The target is a DUF1871 domain-containing protein from Eubacteriales, a family whose name marks it as a domain of unknown function. The binder is an antibody Fv, written here with H: for heavy-chain and L: for light-chain residues; residues without a prefix belong to the target. Every structure and every outcome described here was computed, and nothing was measured at the bench.

Target sequence: MLMKVRKIINEFDPLGLLPYAPPDEYEGEIRGIILFLEDNKGCDLAVLANQIFETFKRTLGVDAFRKSIEDCRQVAYKILSR

Starting binder: VH: QVQLVQSGAEVKKPGSSVKVSCKASGGFSLAFGASWVRQAPGQGLEWMGWINKKNGETNYAQKFQGRVIITADESSNTAYMELNSLKSEDTAVYYCAKNSRGYDDDTGSYYYYILSIWGQGTMVTVSS VL: DIVLTQTPLSLPVSLGDQASISCRSSQSLLHSNGDTYLHWYLQKPGQSPKLLIYKVSNRLSGVPDRFSGSGSGTDFTLKISRVEAEDLGVYFCSQTLEDPRTTFGAGTKLELK

Predicted starting complex, target first:
Amino acid sequence: MLMKVRKIINEFDPLGLLPYAPPDEYEGEIRGIILFLEDNKGCDLAVLANQIFETFKRTLGVDAFRKSIEDCRQVAYKILSR
Amino acid sequence: QVQLVQSGAEVKKPGSSVKVSCKASGGFSLAFGASWVRQAPGQGLEWMGWINKKNGETNYAQKFQGRVIITADESSNTAYMELNSLKSEDTAVYYCAKNSRGYDDDTGSYYYYILSIWGQGTMVTVSS
Amino acid sequence: DIVLTQTPLSLPVSLGDQASISCRSSQSLLHSNGDTYLHWYLQKPGQSPKLLIYKVSNRLSGVPDRFSGSGSGTDFTLKISRVEAEDLGVYFCSQTLEDPRTTFGAGTKLELK
């Protein structure tokens, strides 16, 4: 699960930085999402999408985080897919 | 395209101040770290300081403490460096650079270590 | 402040040569988290510095594998296995042991004989 979430979140790259930077930019958010998934087994798409959105909005701030809840639904879909 | 765009070259008199701007473009943000680094002609690189735009935290090199003020304007995605009481030895190219951040599992905190994206530089000339 | 001493300050080469640049730190750059915070930048003529290697030996994406970094504690080396024209410029080592505080070595100019 950790490797899957890390890959998906790094591909998401909400600040557009990873082509220019080491791949550990989002490790804090990744770990928060993993803890949420462990505490909320079986959560649906909308719940996870909101958690992703609120995690990044909180950690990056409302001015820096420019992705939408719909973008976060796409991320949640990938995480929950087999 | 991700880039940092700095304000144009300046010529200043000793005793005056300069304020250089650095704007992020290409869809990325300066939210958690911009550093300023200068390079005198023919010389090496000298880190001046850093700001975390999100919380306004700053850290200055001891050499510049009391003369440098680093700020950020969240609404314009722009960082600024102001250097006061200019002397001829302050003649240099001034770079802004984006710090990449890492995460420390033990403390649960981010740290800001390398300079991954650099502006084009701003020449500041201090002469009588 | 942590002082970084680079040698040599000037390194004349022919294309195809191996080049080796040393960086020594006034104190260990090993952090309690197990990482070592020594980095390498290249500044080509007329350009801004560009990150090559972070944390001793990790090449940034897009950096050719002819670049390699090594070392530990206080002694570090950057090697270029076969120098190409695009590799010419000034190489700086840098440290961030006490982030965000940064210091740089004086630079090593890699230039043609």

Numbering simply counts along each chain as shown. The site combined a loop running from L15 to E25, the start of the helix that follows it (E27 to R31), and a second patch around T59 to R66. The loop was greasy and rich in proline (L17, Y20, A21, P22, P23), while D24, E25, E27 and E29 made its far end strongly acidic. In the starting model, H:R101 and H:K98 paired with the acidic residues, H:Y113 and H:I114 lay near D24 and P22, and L:L60 covered Y20 and A21. Each mutant below was built on the incumbent, the best design up to that point.

The first mutant carried H:I114V, in CDR-H3, and was predicted to be helpful, so it became the incumbent. Isoleucine had rested against P22, and valine did the same. H:S100 now reached P22 as well, while H:E74 lost its contact with D63. Perhaps the slightly smaller side chain suited the crowded proline surface better.

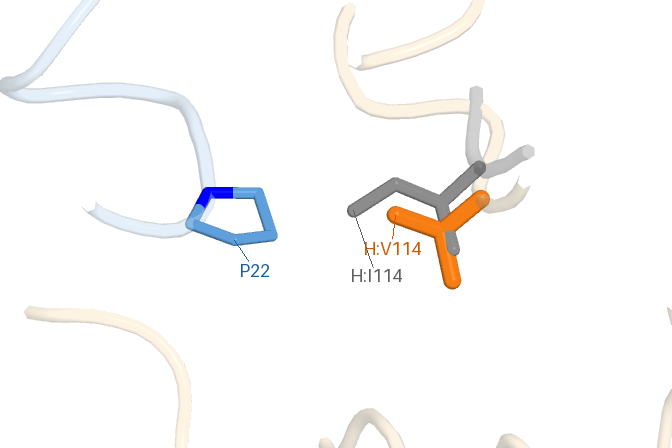
Close-up of H:I114V beside target P22, with the old side chain gray, the new one orange and the target residue blue. Dashes in these pictures mark polar contacts in a single prediction; the text goes by what most predictions agree on, which may be fewer bonds.

The next mutant combined H:R101S, H:G102D and L:L60F, and was predicted to be severely harmful; the incumbent stayed. H:R101 had held E25 through both its backbone and its side chain and had formed a salt bridge with E29. The model of the mutant was too uncertain for its new contacts to be read. Losing a positive charge and adding a negative one beside an acidic surface probably hurt, but the three replacements cannot be separated.

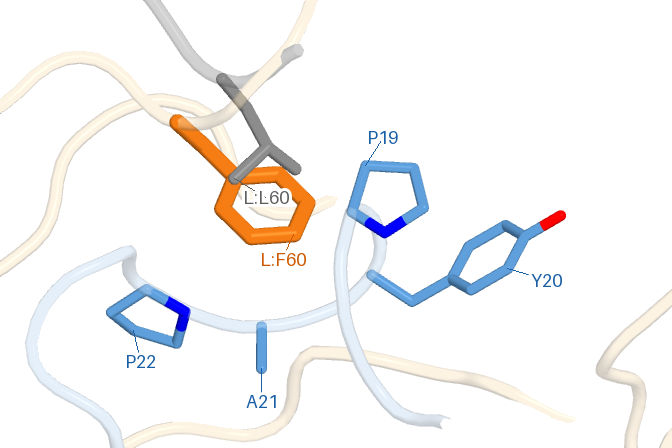
Close-up of L:L60F near target P19, Y20, A21 and P22.

H:S100R and H:Y113T came together in a mutant that was predicted to be severely harmful, and it was dropped. In the incumbent, H:S100 touched P22, and H:Y113 both covered P22 and hydrogen-bonded to D24. Again the model was too unsure to show what replaced those contacts. Threonine lacks an aromatic ring to lay against proline, which may be part of the reason.

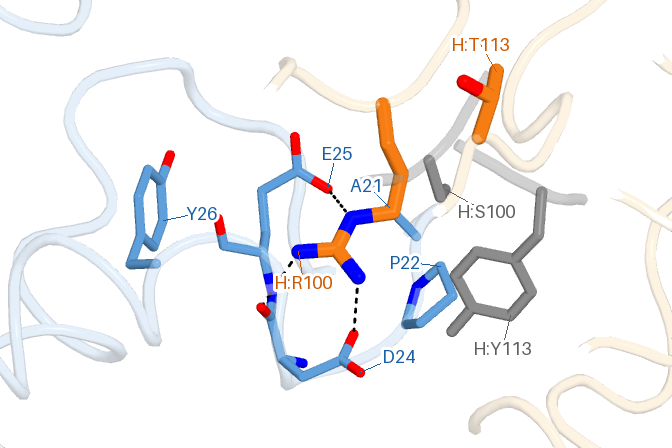
Close-up of H:S100R and H:Y113T near target A21, P22, D24, E25 and Y26.

Then H:Y113K was paired with L:S61F, a mutant predicted to be harmful and not kept. The lysine held neither P22 nor D24, despite its charge being opposite to that of D24. L:F61 made only the same slight contact with P19 as the serine before it. A few new contacts appeared, including a hydrogen bond from the H:Y110 side chain to the backbone of G28, but the H:K98 salt bridge with E25 disappeared. A flexible charged chain was probably a poor substitute for an aromatic one at P22.

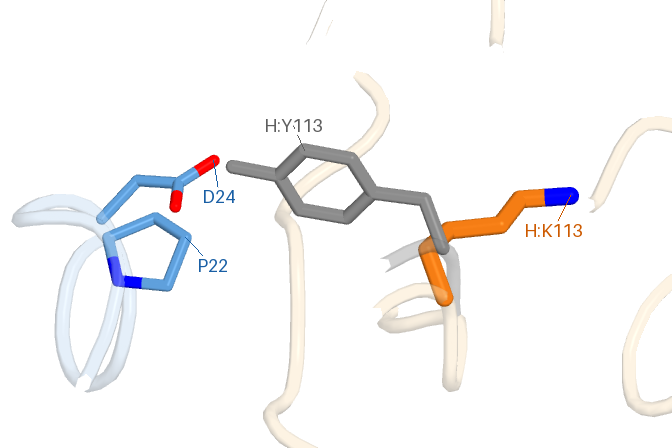
Close-up of H:Y113K near target P22 and D24.

With H:V114I and L:T96S, the mutant returned isoleucine to position 114 and was predicted to be harmful, so valine stayed. Isoleucine still covered P22, but H:S100 lost its contact there. L:T96 had not touched the target, and neither did its serine replacement. The result agreed with the earlier preference for valine, though L:T96S might have contributed.

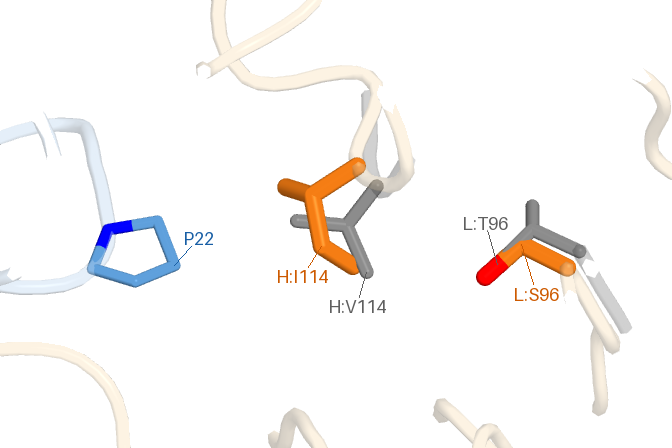
Close-up of H:V114I, from the mutant that also carried L:T96S, beside target P22.

L:S61A was tested alone and predicted to be harmless, with no real change in either direction, and the incumbent was retained. The serine's marginal contact with P19 vanished, as did the contact between H:S100 and P22. Neither contact seems to have counted for much by itself.

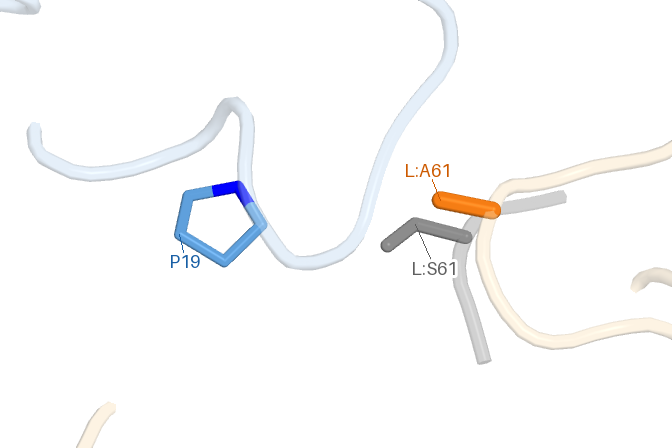
Close-up of L:S61A near target P19.

H:D105R, also alone, was likewise predicted to be harmless, and aspartate was kept. H:D105 had formed a salt bridge with R31; the arginine, sharing R31's positive charge, made no lasting contact. That salt bridge therefore appeared to contribute little to predicted binding.

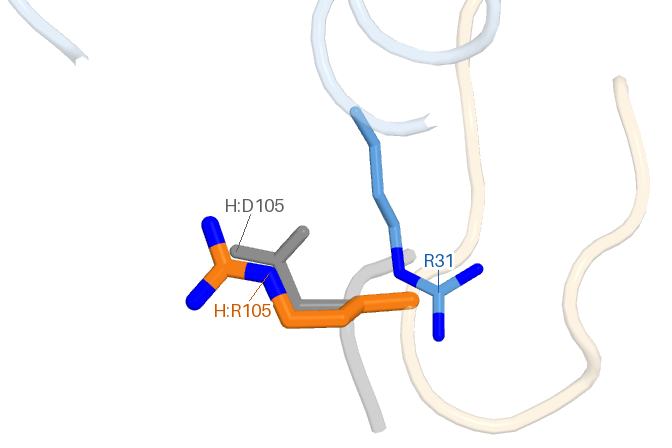
Close-up of H:D105R near target R31.

The following mutant joined H:L30P, H:Y103R and L:L60I, and was predicted to be helpful; all three replacements entered the incumbent. H:P30 came just within reach of target L60 and G61, which H:L30 had not touched. Nearby, the H:S29 side chain gained a hydrogen bond to the backbone of target L60, and H:F32 shifted from T59 onto L15 and L17. H:R103 kept contact with E27 and R31 but lost G28, and L:I60 covered Y20, A21 and P22 just as leucine had. Arginine's attraction to E27 may have outweighed its repulsion from R31, but credit cannot be divided among the three.

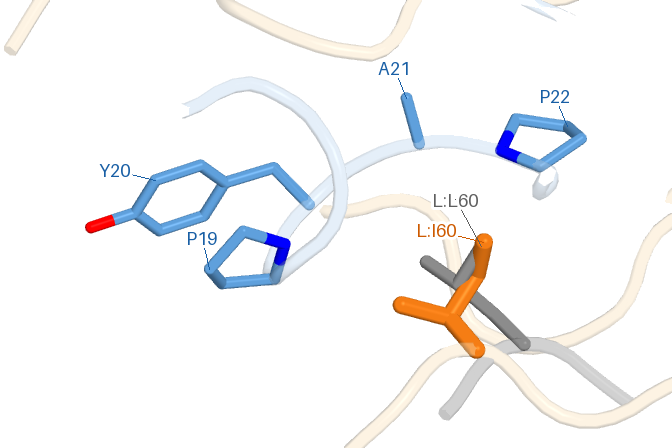
Close-up of L:L60I near target P19, Y20, A21 and P22.

H:R101G with H:G102Q gave a mutant predicted to be severely harmful, and it was rejected. Here the model remained readable: H:G101 only grazed D24 and E25, and the hydrogen bonds to E25 and the salt bridge with E29 were gone. H:Q102 touched D24 no more than glycine had. The H:S29 hydrogen bond and the H:F32 contacts with L15 and L17 were lost too. Removing the arginine's charge is the likeliest cause.

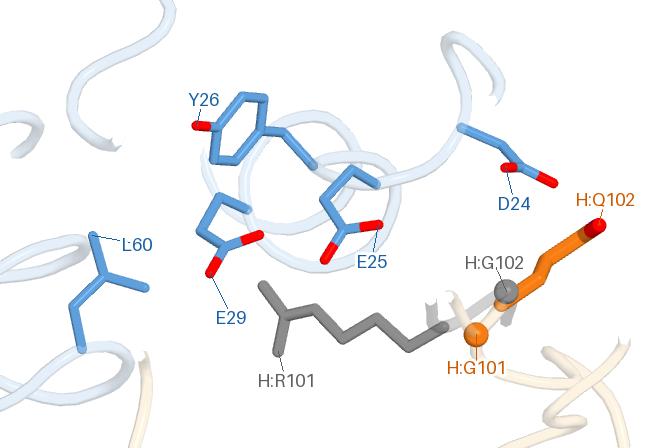
Close-up of H:R101G and H:G102Q near target D24, E25, Y26, E29 and L60.

H:Y113N and L:K55Y formed a mutant predicted to be severely harmful, leaving the incumbent in place. H:Y113 gave up both P22 and D24, and L:K55 gave up its salt bridge with D24; neither new side chain made a lasting contact. Losing an aromatic ring and a positive charge together plausibly weakened both sides of the loop.

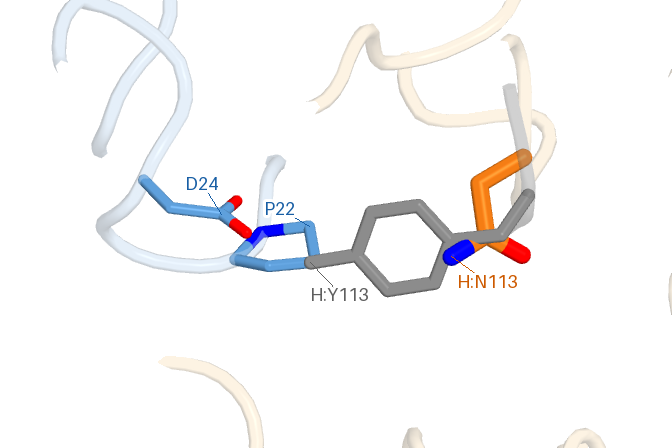
Close-up of H:Y113N near target P22 and D24.

When H:Y110R was combined with L:Y54F, the mutant was predicted to be harmful and was set aside. L:F54 lay against P22 and P23 exactly as tyrosine had. H:Y110 had only a light touch on G28 and E29, and the arginine lost even that, while H:S100 lost a hydrogen bond to E25. These small changes explain the result only in part.

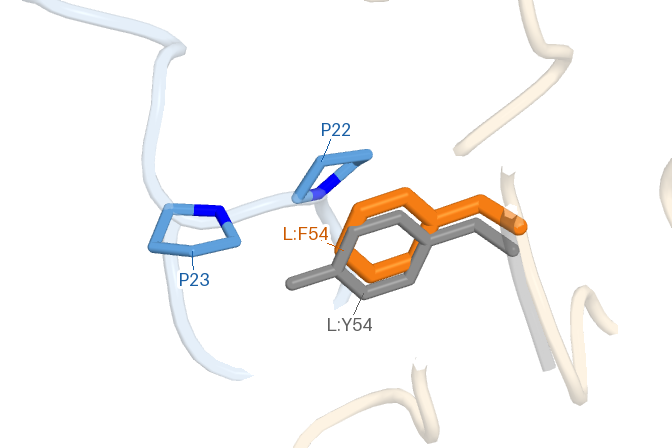
Close-up of L:Y54F near target P22 and P23.

The mutant with H:S100T, H:R103Y and H:V114A was predicted to be harmful and went no further. H:T100 touched P22 and E25 but lost the serine's hydrogen bond to E25. H:Y103 regained G28 and lost R31, while H:A114 no longer reached P22. Alanine was probably too small to cover the proline, though the three effects are entangled.

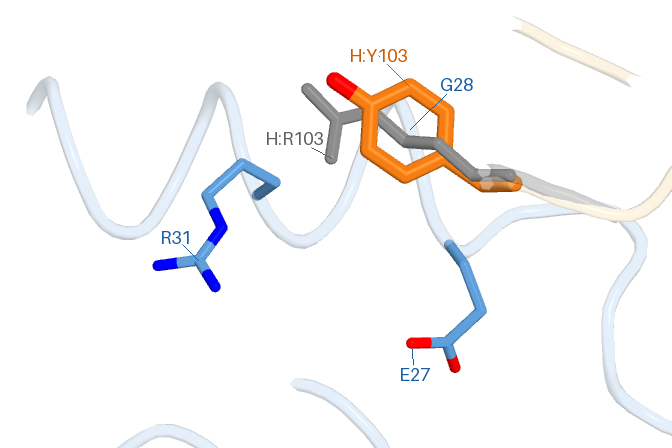
Close-up of H:R103Y near target E27, G28 and R31.

H:A34L and H:Y113F were predicted to be helpful as a pair, and both were carried forward. H:F113 kept the contact with P22 and gave up the hydrogen bond to D24. Position 34 touched nothing on the target before or after, so any effect there would be indirect. H:R101 added a salt bridge with E25, and H:V2 now met L17. The ring at 113 seemed to matter more than its hydroxyl.

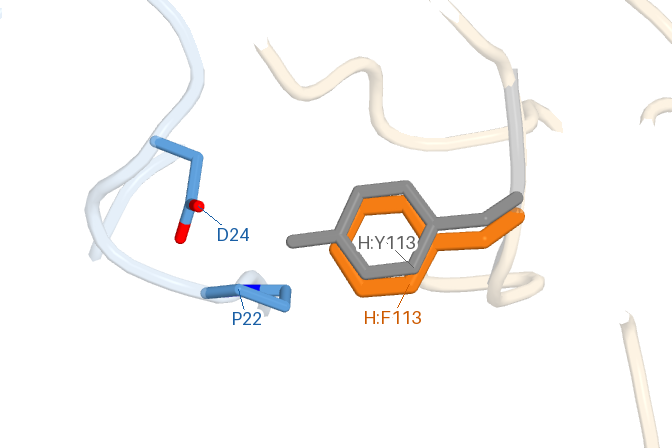
Close-up of H:Y113F near target P22 and D24.

H:D105G, tried alone, was predicted to be harmful, so aspartate remained. By this stage H:D105 had no lasting contact with the target, and neither did glycine. The salt bridge between H:R101 and E25 was lost; glycine may have loosened the loop, but the contacts do not settle the matter.

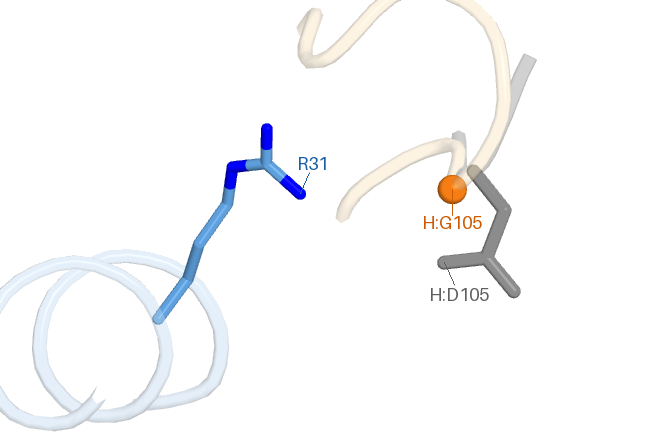
Close-up of H:D105G near target R31.

H:Y110R with H:S116R made a mutant predicted to be severely harmful, and the incumbent stood. H:Y110 had been resting on G28 and hydrogen-bonding to E29 and the backbone of G28, while H:S116 sat against A21. The mutant's model was too uncertain to read. A bulky charged side chain probably fitted poorly beside small A21, although H:Y110R may share the blame.

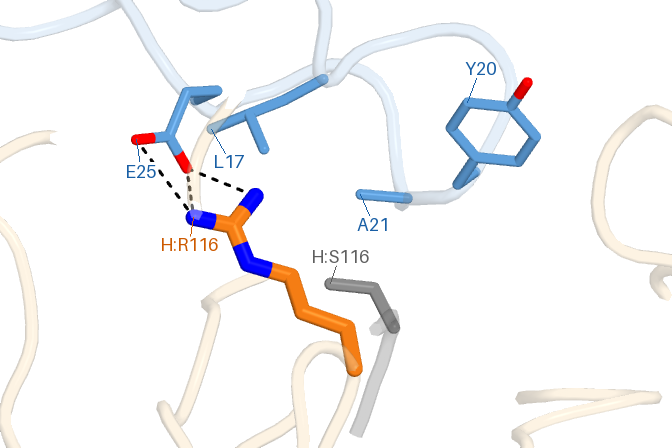
Close-up of H:S116R near target L17, Y20, A21 and E25.

The overall best was therefore the mutant that brought in H:A34L and H:Y113F, on top of H:I114V, H:L30P, H:Y103R and L:L60I. It was predicted to be far better than the starting design, with a confidently modelled interface.

Final binder: VH: QVQLVQSGAEVKKPGSSVKVSCKASGGFSPAFGLSWVRQAPGQGLEWMGWINKKNGETNYAQKFQGRVIITADESSNTAYMELNSLKSEDTAVYYCAKNSRGRDDDTGSYYYFVLSIWGQGTMVTVSS VL: DIVLTQTPLSLPVSLGDQASISCRSSQSLLHSNGDTYLHWYLQKPGQSPKLLIYKVSNRISGVPDRFSGSGSGTDFTLKISRVEAEDLGVYFCSQTLEDPRTTFGAGTKLELK

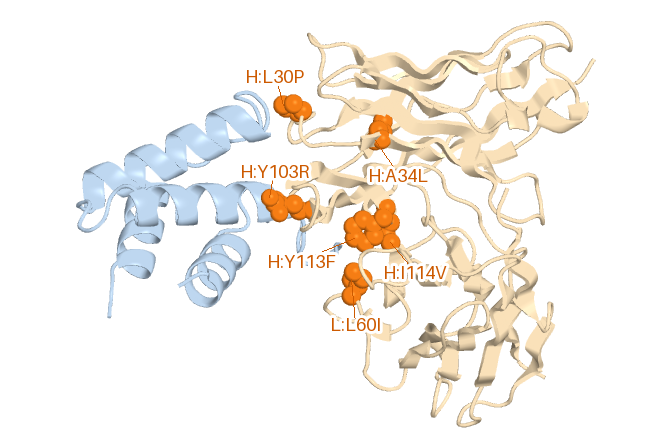
The whole final complex, with the target pale blue, the binder pale orange and the side chains that differ from the start shown as orange spheres.

For this target, the predictions favored a binder that covers the proline-rich loop with well-fitted greasy side chains and meets its acidic end with positive charge. H:R101 appeared central: both mutants that removed it fared very badly, though never as a lone change. H:K98 and L:K55 supplied further positive charge to E25 and D24. At H:113 an aromatic residue was favored, with phenylalanine sufficient without the hydrogen bond to D24; threonine, lysine and asparagine all appeared in losing mutants. At H:114 valine did best, isoleucine looked slightly too large and alanine too small, with only the first swap tested alone. L:60 accepted leucine or isoleucine against Y20, A21 and P22, while phenylalanine was seen only in a poor combination.

Near the helix, the predictions favored keeping H:Y110, since arginine there featured in two losing mutants, and keeping H:S116 small beside A21. H:R103 belonged to a successful combination, but its own value remains unproven. H:D105 tolerated arginine but not glycine, which argues against relying on a salt bridge to R31. The main things to avoid were giving up positive charge opposite E25 and E29, and trading the aromatic ring over P22 for a polar or charged chain.